User: A histidine stands out among the acidic, amide and nonpolar side chains of a helical site on a cytochrome c from Alteromonadaceae. What does substituting residues in a minibinder against this site teach?

The target sequence is MKKIGLSICCVLALSVSTFAHSDEHGVKSEKQAKTAIQFRKAVFQLIRSNMGPLGAMAKGNIPYDPALMEENGERMVQLGMMIGDYFHADTSSFKVPSDAKDSVWTNKADFIAKSEDFIAAAQNLQNVAAAKDEDNYRKAIGGVGGTCKACHDDYKKD

The starting binder, 85 residues long, is MTLEELLKRGLTPEEKKALLKELEEDMKELKKRIEEYRAAGKLDDYVVFREYRRVALRYIDVKSMYENVKKGHYKQALKFYRKVK

The two are predicted to dock like this:
């Protein structure tokens, strides 16, 4: 018995479409805007979580822990990269509550530059911690915090 | 001797000076490209943004290499050399 399914398999293989859903790259509905805004919040909440122990170390509330500083620095480099991706799609045309000012979109190049300042500061912290460069621990942590403040002052609603 | 072998051994003062100068020139060129992308005003296009970010992240990694070489942290510098080579 001859199998005739080979021609159908080739047609099915040729008609396979790639389905890509990317909430951080394209927003076409209010529902997608709500999701994008929640993902942005999640990125910043994780950054805050990684900053918590670093702030305590810099204040002298807990001892410096270079292994944790290196690990949290590395995590924040990756989270900083996510800022650019998750803020790429403009959601300001939708009436969805957001903690971000509209200036994120009107000053997009500066917003992106500030996210890169955060990435660079987090990588500097990682480097200072990896080298156990103790004289620079507080300065490196303060540098990360300074980039957070600079971005919040311009782009975060009160 | 390869740059990887030099970083493993540690640099002489003359080798350090030469490498820092080369890294400064690389950072200057990367920074110029970053400024051109930002001035062009096309970062709303995601393909353009991804091209830009690759350059921006390379600059950050080359700068990390530079700072570690400057401080004599050659093992850490080697990590970034491997990322950017």
């Amino acid at each position: 018995m001859k199998k005739i399914g080979l021609s159908i398999c080739c047609v099915l293989a040729l008609s396979v479409s790639t389905f890509a859903h990317s909430d951080e790259h394209g927003v076409k509905s209010e529902k997608q805007a709500k999701t994008a805004i929640q993902f942005r919040k999640a990125v910043f909440q994780l950054i805050r979580s990684n900053m918590g122990p670093l702030g305590a170390m810099a204040k002298g509330n807990i001892p410096y822990d270079p292994a944790l500083m290196e690990e949290n620095g590395e995590r924040m480099v990756q989270l900083g990269m996510m800022i650019g991706d998750y803020f790429h799609a403009d959601t300001s045309s939708f009436k969805v509550p957001s903690d971000a000012k509209d200036s994120v979109w009107t000053n997009k190049a500066d917003f992106i530059a500030k996210s890169e300042d955060f990435i660079a500061a987090a990588q500097n912290l990682q480097n200072v911690a990896a080298a156990k460069d103790e004289d620079n621990y507080r300065k490196a942590i303060g540098g990360v915090g300074g980039t957070c403040k600079a971005c919040h002052d311009d782009y975060k609603k009160d | 001797m390869t740059l990887e072998e030099l970083l493993k051994r540690g640099l002489t003062p003359e080798e350090k000076k030469a490498l820092l100068k080369e890294l400064e020139e690389d950072m200057k060129e990367l920074k110029k490209r970053i400024e051109e992308y930002r001035a062009a005003g096309k970062l709303d296009d995601y393909v353009v943004f991804r091209e830009y970010r690759r350059v921006a992240l390379r600059y950050i990694d080359v700068k990390s290499m530079y700072e570690n070489v400057k401080k004599g942290h050659y093992k850490q510098a080697l990590k970034f050399y491997r990322k950017v080579k």

Reply: That histidine is the target's H88. The binder's third helix runs from there past target M81, I112 and E116 to N127, where its fourth helix also makes contact. Nothing here is measured in a lab: the structures are predicted, and each effect is judged from the computed interface. Each design is made from, and compared with, the best design so far.

User: What do F49Y and N68I together do to affinity for the target?

Reply: They raise predicted affinity. Y49 keeps the phenylalanine's contacts with target G84, H88 and I112, and now also meets D85, hydrogen bonding to its backbone. Position 68 only grazes target N127, before and after. The pose shifts, and binder R53 loses its salt bridge to target D85. The added hydroxyl may help, but neither substitution is isolated. Both carry forward.

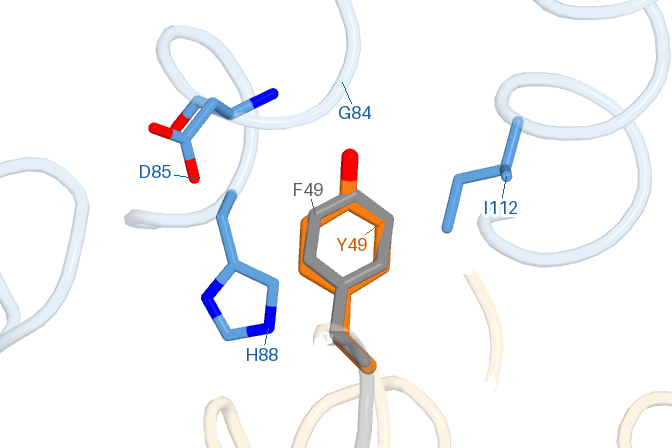
F49Y beside target G84, D85, H88 and I112, with the old side chain gray, the new one orange and target residues blue. In every panel, a dashed line is a polar contact in that particular model; the text follows the consensus of the predictions, so the two can differ.

User: Is weaker binding predicted with D44Y and Y49I?

Reply: Yes, far weaker binding is predicted. Loop position 44 loses its backbone hydrogen bond to target H88, and I49 leaves the tyrosine's patch, just brushing target K108 in a shifted pose. A branched side chain may be a poor replacement for a flat ring, though either substitution could be responsible.

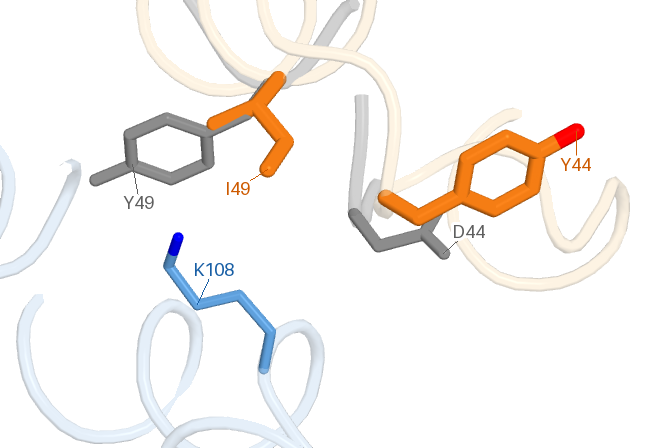
Y49I and D44Y, with target K108.

User: Which direction does binding move with S64Q?

Reply: Downward, in the prediction. The third-helix serine hydrogen bonds to target N127, whereas glutamine rests against Q123, N124 and N127 without that bond. A short polar group seems to fit this gap better.

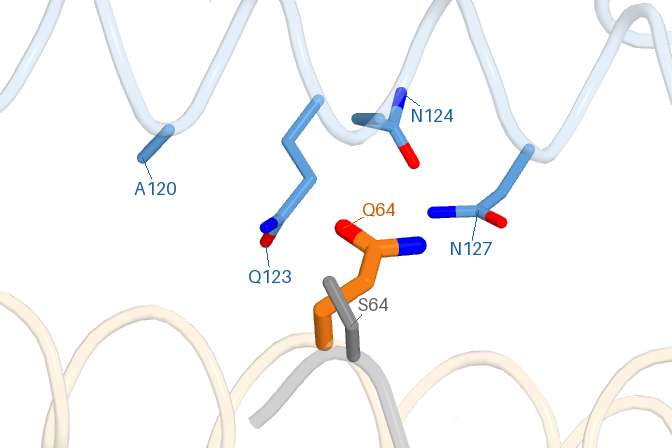
S64Q among target A120, Q123, N124 and N127.

User: Categorise Q76Y: affinity-enhancing, affinity-reducing or affinity-neutral.

Reply: Affinity-enhancing, as modelled. The fourth-helix glutamine bonds to the backbone of target N127 and touches A131. Tyrosine also hydrogen bonds to N127 while lying across N127, A130 and A131, whose small alanines plausibly leave room for a ring. Binder R53 regains its salt bridge to target D85, while Y49 loses touch with D85. Q76Y joins the best design so far.

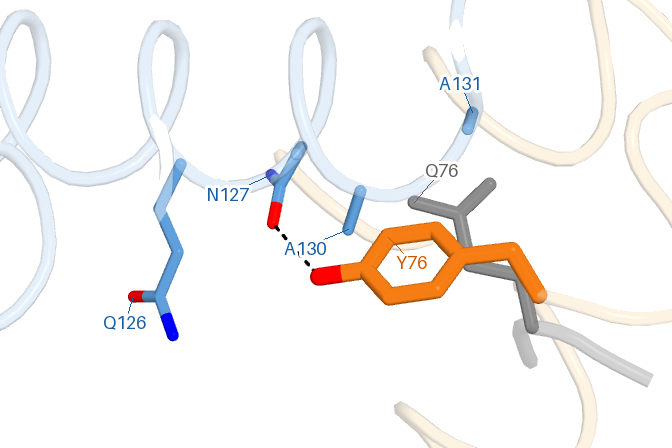
Q76Y beside target Q126, N127, A130 and A131.

User: What do D44S and S64K do to affinity?

Reply: They sharply reduce predicted affinity. The original residues hydrogen bond to target H88 and N127, respectively. The variant cannot be placed reliably on the target, so there are no new contacts to interpret.

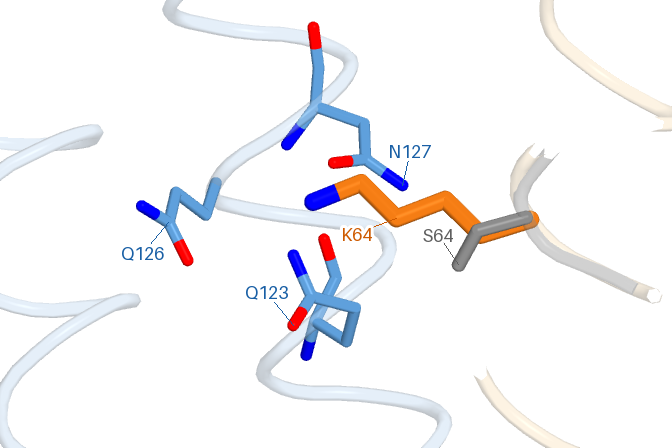
S64K with target Q123, Q126 and N127.

User: Should L57V with I60F be expected to bind less well?

Reply: Yes, much weaker binding is expected. In the middle of the third helix, L57 spans target M81 and I119, but the shorter valine reaches only M81. Phenylalanine at 60 keeps target A120 while trading I119 and Q123 for E116. Leaving the hydrophobic I119 uncovered from both positions is a likely cost.

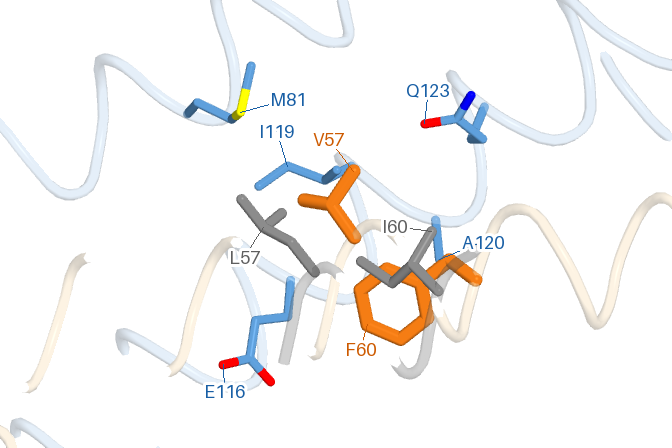
I60F and L57V near target M81, E116, I119, A120 and Q123.

User: Which way does binding go with Y49T?

Reply: Steeply downward, by prediction. Threonine only skims target H88 and I112 and no longer reaches G84. The pose shifts, and binder L43 and D44 lose their backbone bonds to H88. This suggests that the ring at 49 seats this end of the binder.

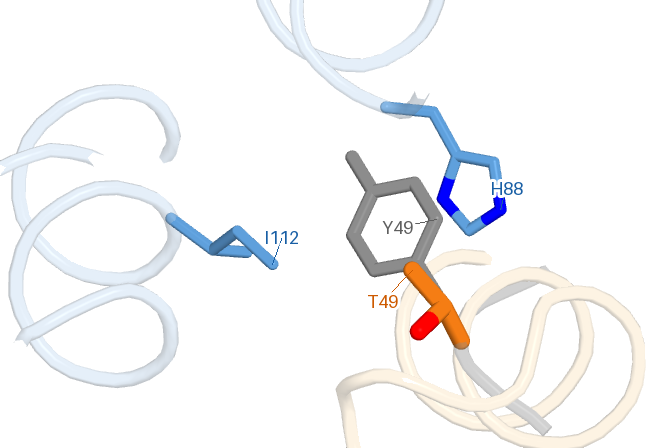
Y49T with target H88 and I112.

User: How would you categorise Y52A?

Reply: Strongly affinity-reducing, as computed. This third-helix tyrosine lies against target I112 and E116 and hydrogen bonds to E116. Alanine offers neither ring nor hydroxyl and scarcely reaches E116, and the binder shifts. Both the nonpolar cover and the polar bond may matter.

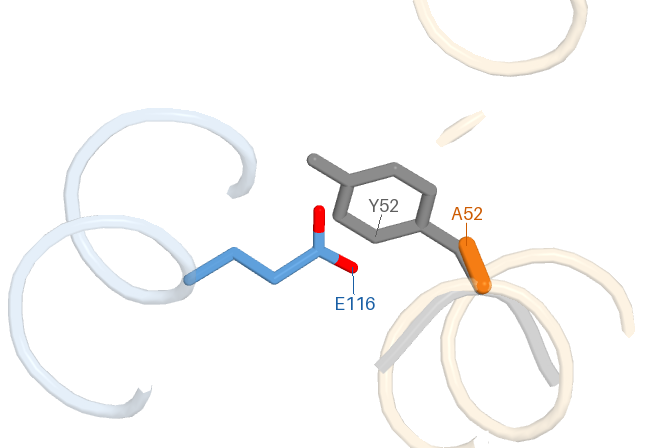
Y52A with target E116.

User: What happens to affinity with R53I and K83Q?

Reply: Predicted affinity falls a long way. R53 lies along target M81, bonds to its backbone and pairs with D85, while fourth-helix K83 only grazes target E74 and Q126. Isoleucine cannot make arginine's polar bonds, which makes it the likelier cause, but no trustworthy pose emerges to check this.

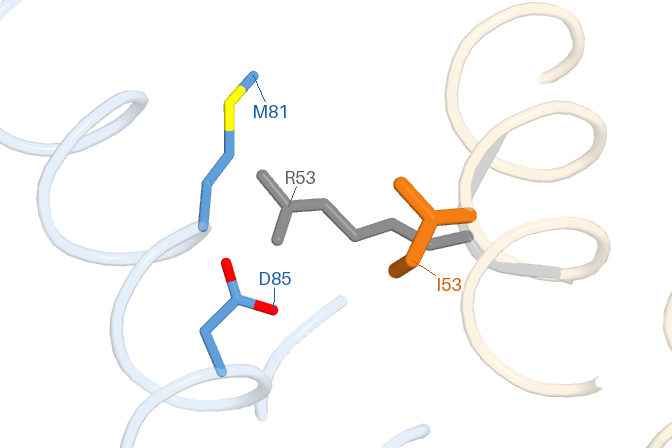
R53I with target M81 and D85.

User: Is weaker binding expected from R53M with I60L?

Reply: Yes, far weaker binding is expected. Methionine is long but uncharged, and gives up the bonds to target M81 and D85 for faint contact with M81 and I112. L60 keeps target I119 and A120 but loses Q123, and the pose moves. This again hints that arginine matters, without isolating it.

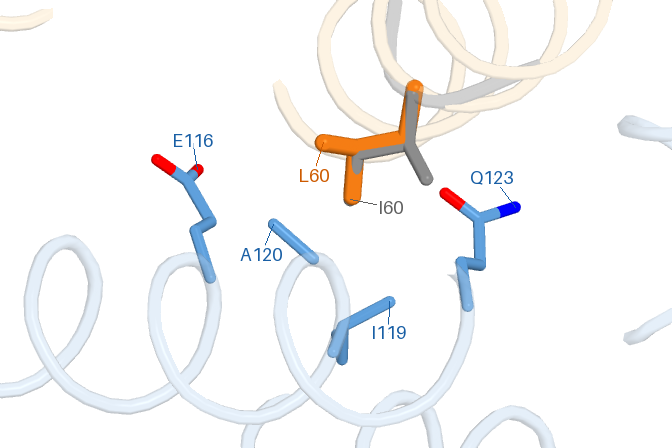
I60L near target E116, I119, A120 and Q123.

User: Which direction does binding move with Y76F and F80E?

Reply: Far downward, in the model. F76 still touches target N127 and A130, but loses the hydrogen bond to N127 and the contact with A131. Fourth-helix position 80 stays peripheral, brushing target Q123 and Q126 instead of Q123 and N127. The pose shifts, and the loss cannot be pinned on the missing hydroxyl alone.

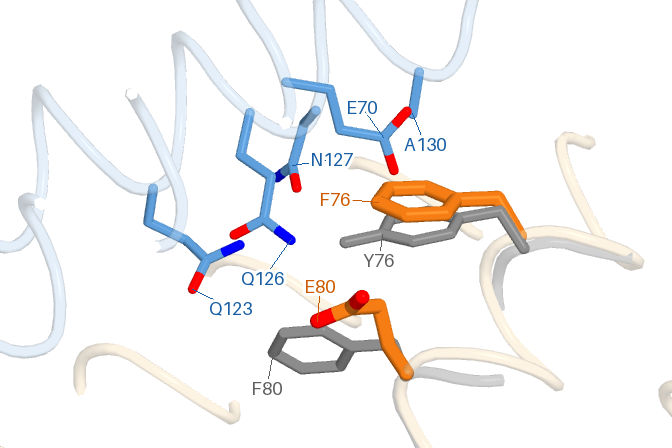
Y76F and F80E with target E70, Q123, Q126, N127 and A130.

User: Categorise F80I on its own.

Reply: Strongly affinity-reducing, by prediction. Phenylalanine only grazes target Q123 and N127, and isoleucine makes no lasting contact. So small a change in contacts does not explain so large a loss; the ring might support the binder's own fold.

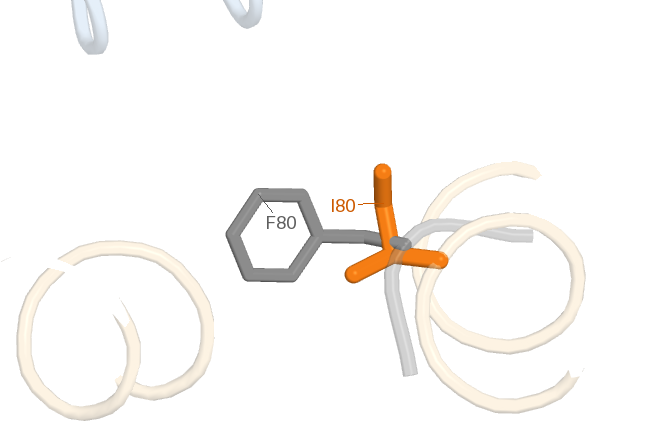
F80I, with no target residue close enough to be drawn.

User: What does H73R do to affinity?

Reply: It reduces predicted affinity. The loop histidine rests on target A131, whereas arginine leaves it to form a salt bridge with D133. Binder K71 already pairs with that aspartate, so another positive charge may not repay the lost contact.

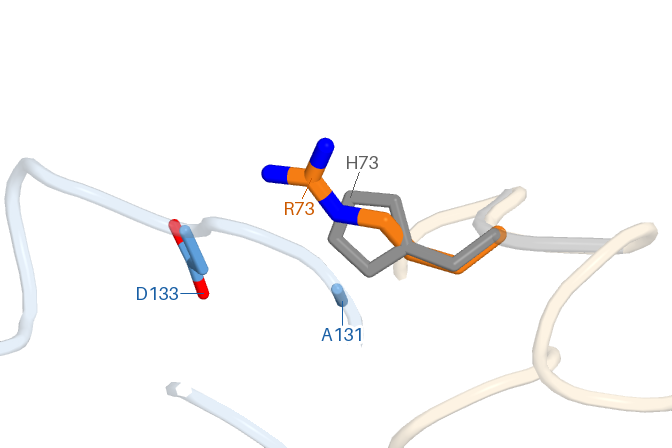
H73R with target A131 and D133.

User: Is R38I with I60M expected to bind less well?

Reply: Yes, the expected loss is large. R38, on the second helix, touches target A113 and forms a salt bridge with E116, while isoleucine holds no stable contact. M60 keeps only target A120, losing I119 and Q123. Either the missing charge or the poorer nonpolar fit could account for it.

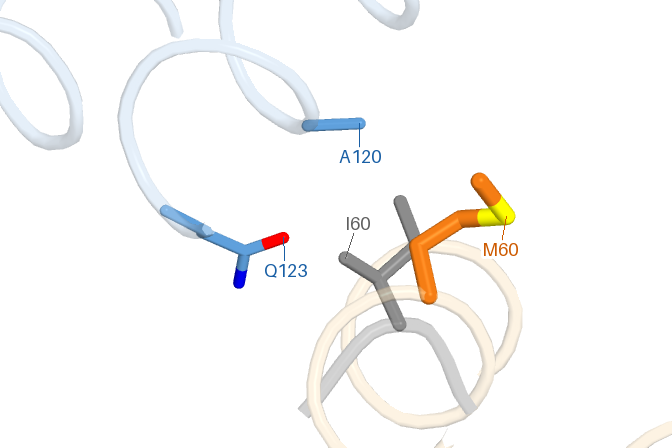
I60M with target A120 and Q123.

User: Where does binding go with R50Y?

Reply: Nowhere; predicted binding stays about flat. Third-helix position 50 exchanges a salt bridge to target D85 for a hydrogen bond and ring contact with the same residue. Binder Y49 also bonds to D85 now, which may compensate. The best design so far keeps R50.

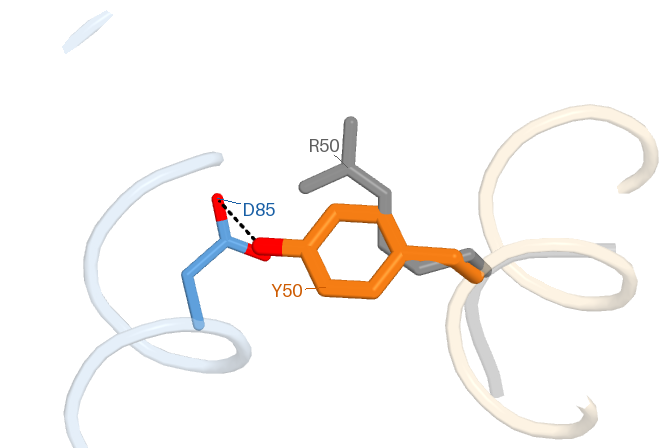
R50Y with target D85.

User: Which category fits A56Q?

Reply: Affinity-reducing, as modelled. Both side chains touch target E116 from the third helix, but with glutamine the neighbouring binder L57 loses target I119. The extra bulk may disturb a close fit.

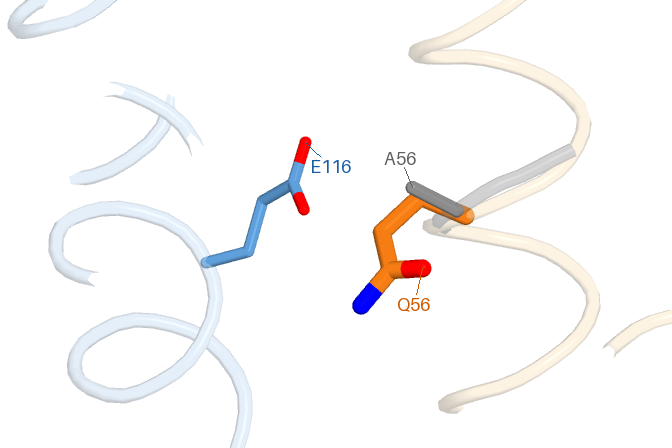
A56Q with target E116.

User: What does F80A do to affinity?

Reply: It greatly reduces predicted affinity. The light contact with target Q123 and N127 disappears and the pose shifts. As with isoleucine, direct contacts explain little, which fits a structural role for the ring without proving one.

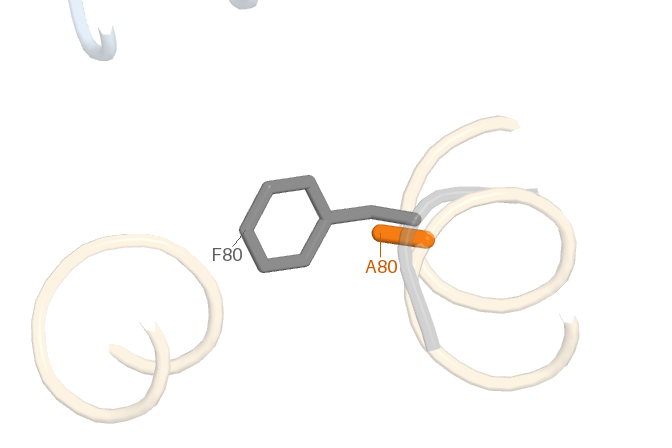
F80A, with no target residue within drawing range.

User: Is weaker binding predicted with Y46F?

Reply: No, comparable binding is predicted. The third-helix ring stays against target E24 and H88, losing its hydrogen bond to D85. Binder R50 also lets go of D85, but Y49 gains bonds to it, so the hydroxyl at 46 seems dispensable. The substitution is not carried forward.

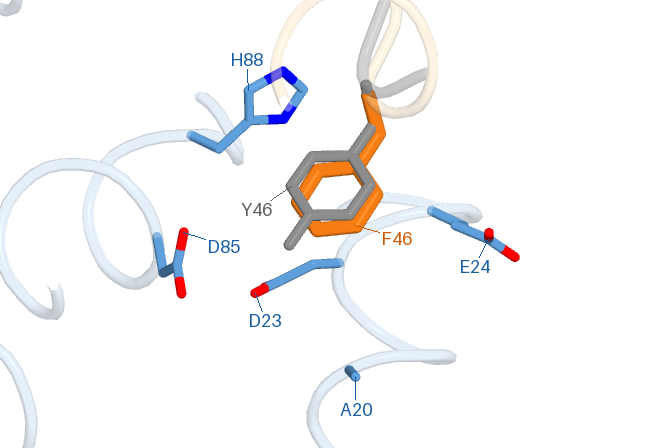
Y46F among target A20, D23, E24, D85 and H88.

User: Which design is best overall?

Reply: The one with F49Y, N68I and Q76Y. It is predicted to bind far better than the start, with a confidently modelled interface.

Its sequence is MTLEELLKRGLTPEEKKALLKELEEDMKELKKRIEEYRAAGKLDDYVVYREYRRVALRYIDVKSMYEIVKKGHYKYALKFYRKVK

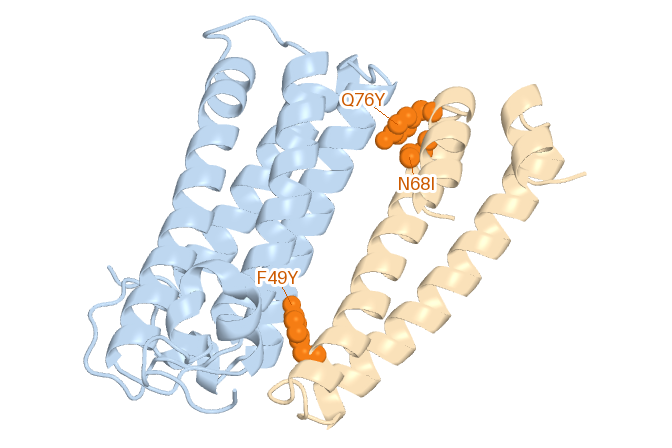
The final complex, with the target pale blue, the binder pale orange and side chains that differ from the start as orange spheres.

User: So what does this target want from a binder?

Reply: The predictions favor aromatic rings at both ends of the site and between them: binder Y49 against target G84, H88 and I112, Y52 against I112 and E116, and Y76 across N127, A130 and A131. They also favor keeping F80, despite its slight contact, along with compact A56, hydrogen-bonding S64 and H73 against target A131.

Designs that retain binder D44 by target H88, R38 and R53 by the acidic E116 and D85, and L57 and I60 over I119 also fare better, though these positions change only in pairs. Position 46 tolerates phenylalanine, and 50 tolerates tyrosine.

The predictions disfavor removing the rings at 49, 52 or 80, lengthening the side chains at 56 or 64, and trading the histidine at 73 for an extra salt bridge.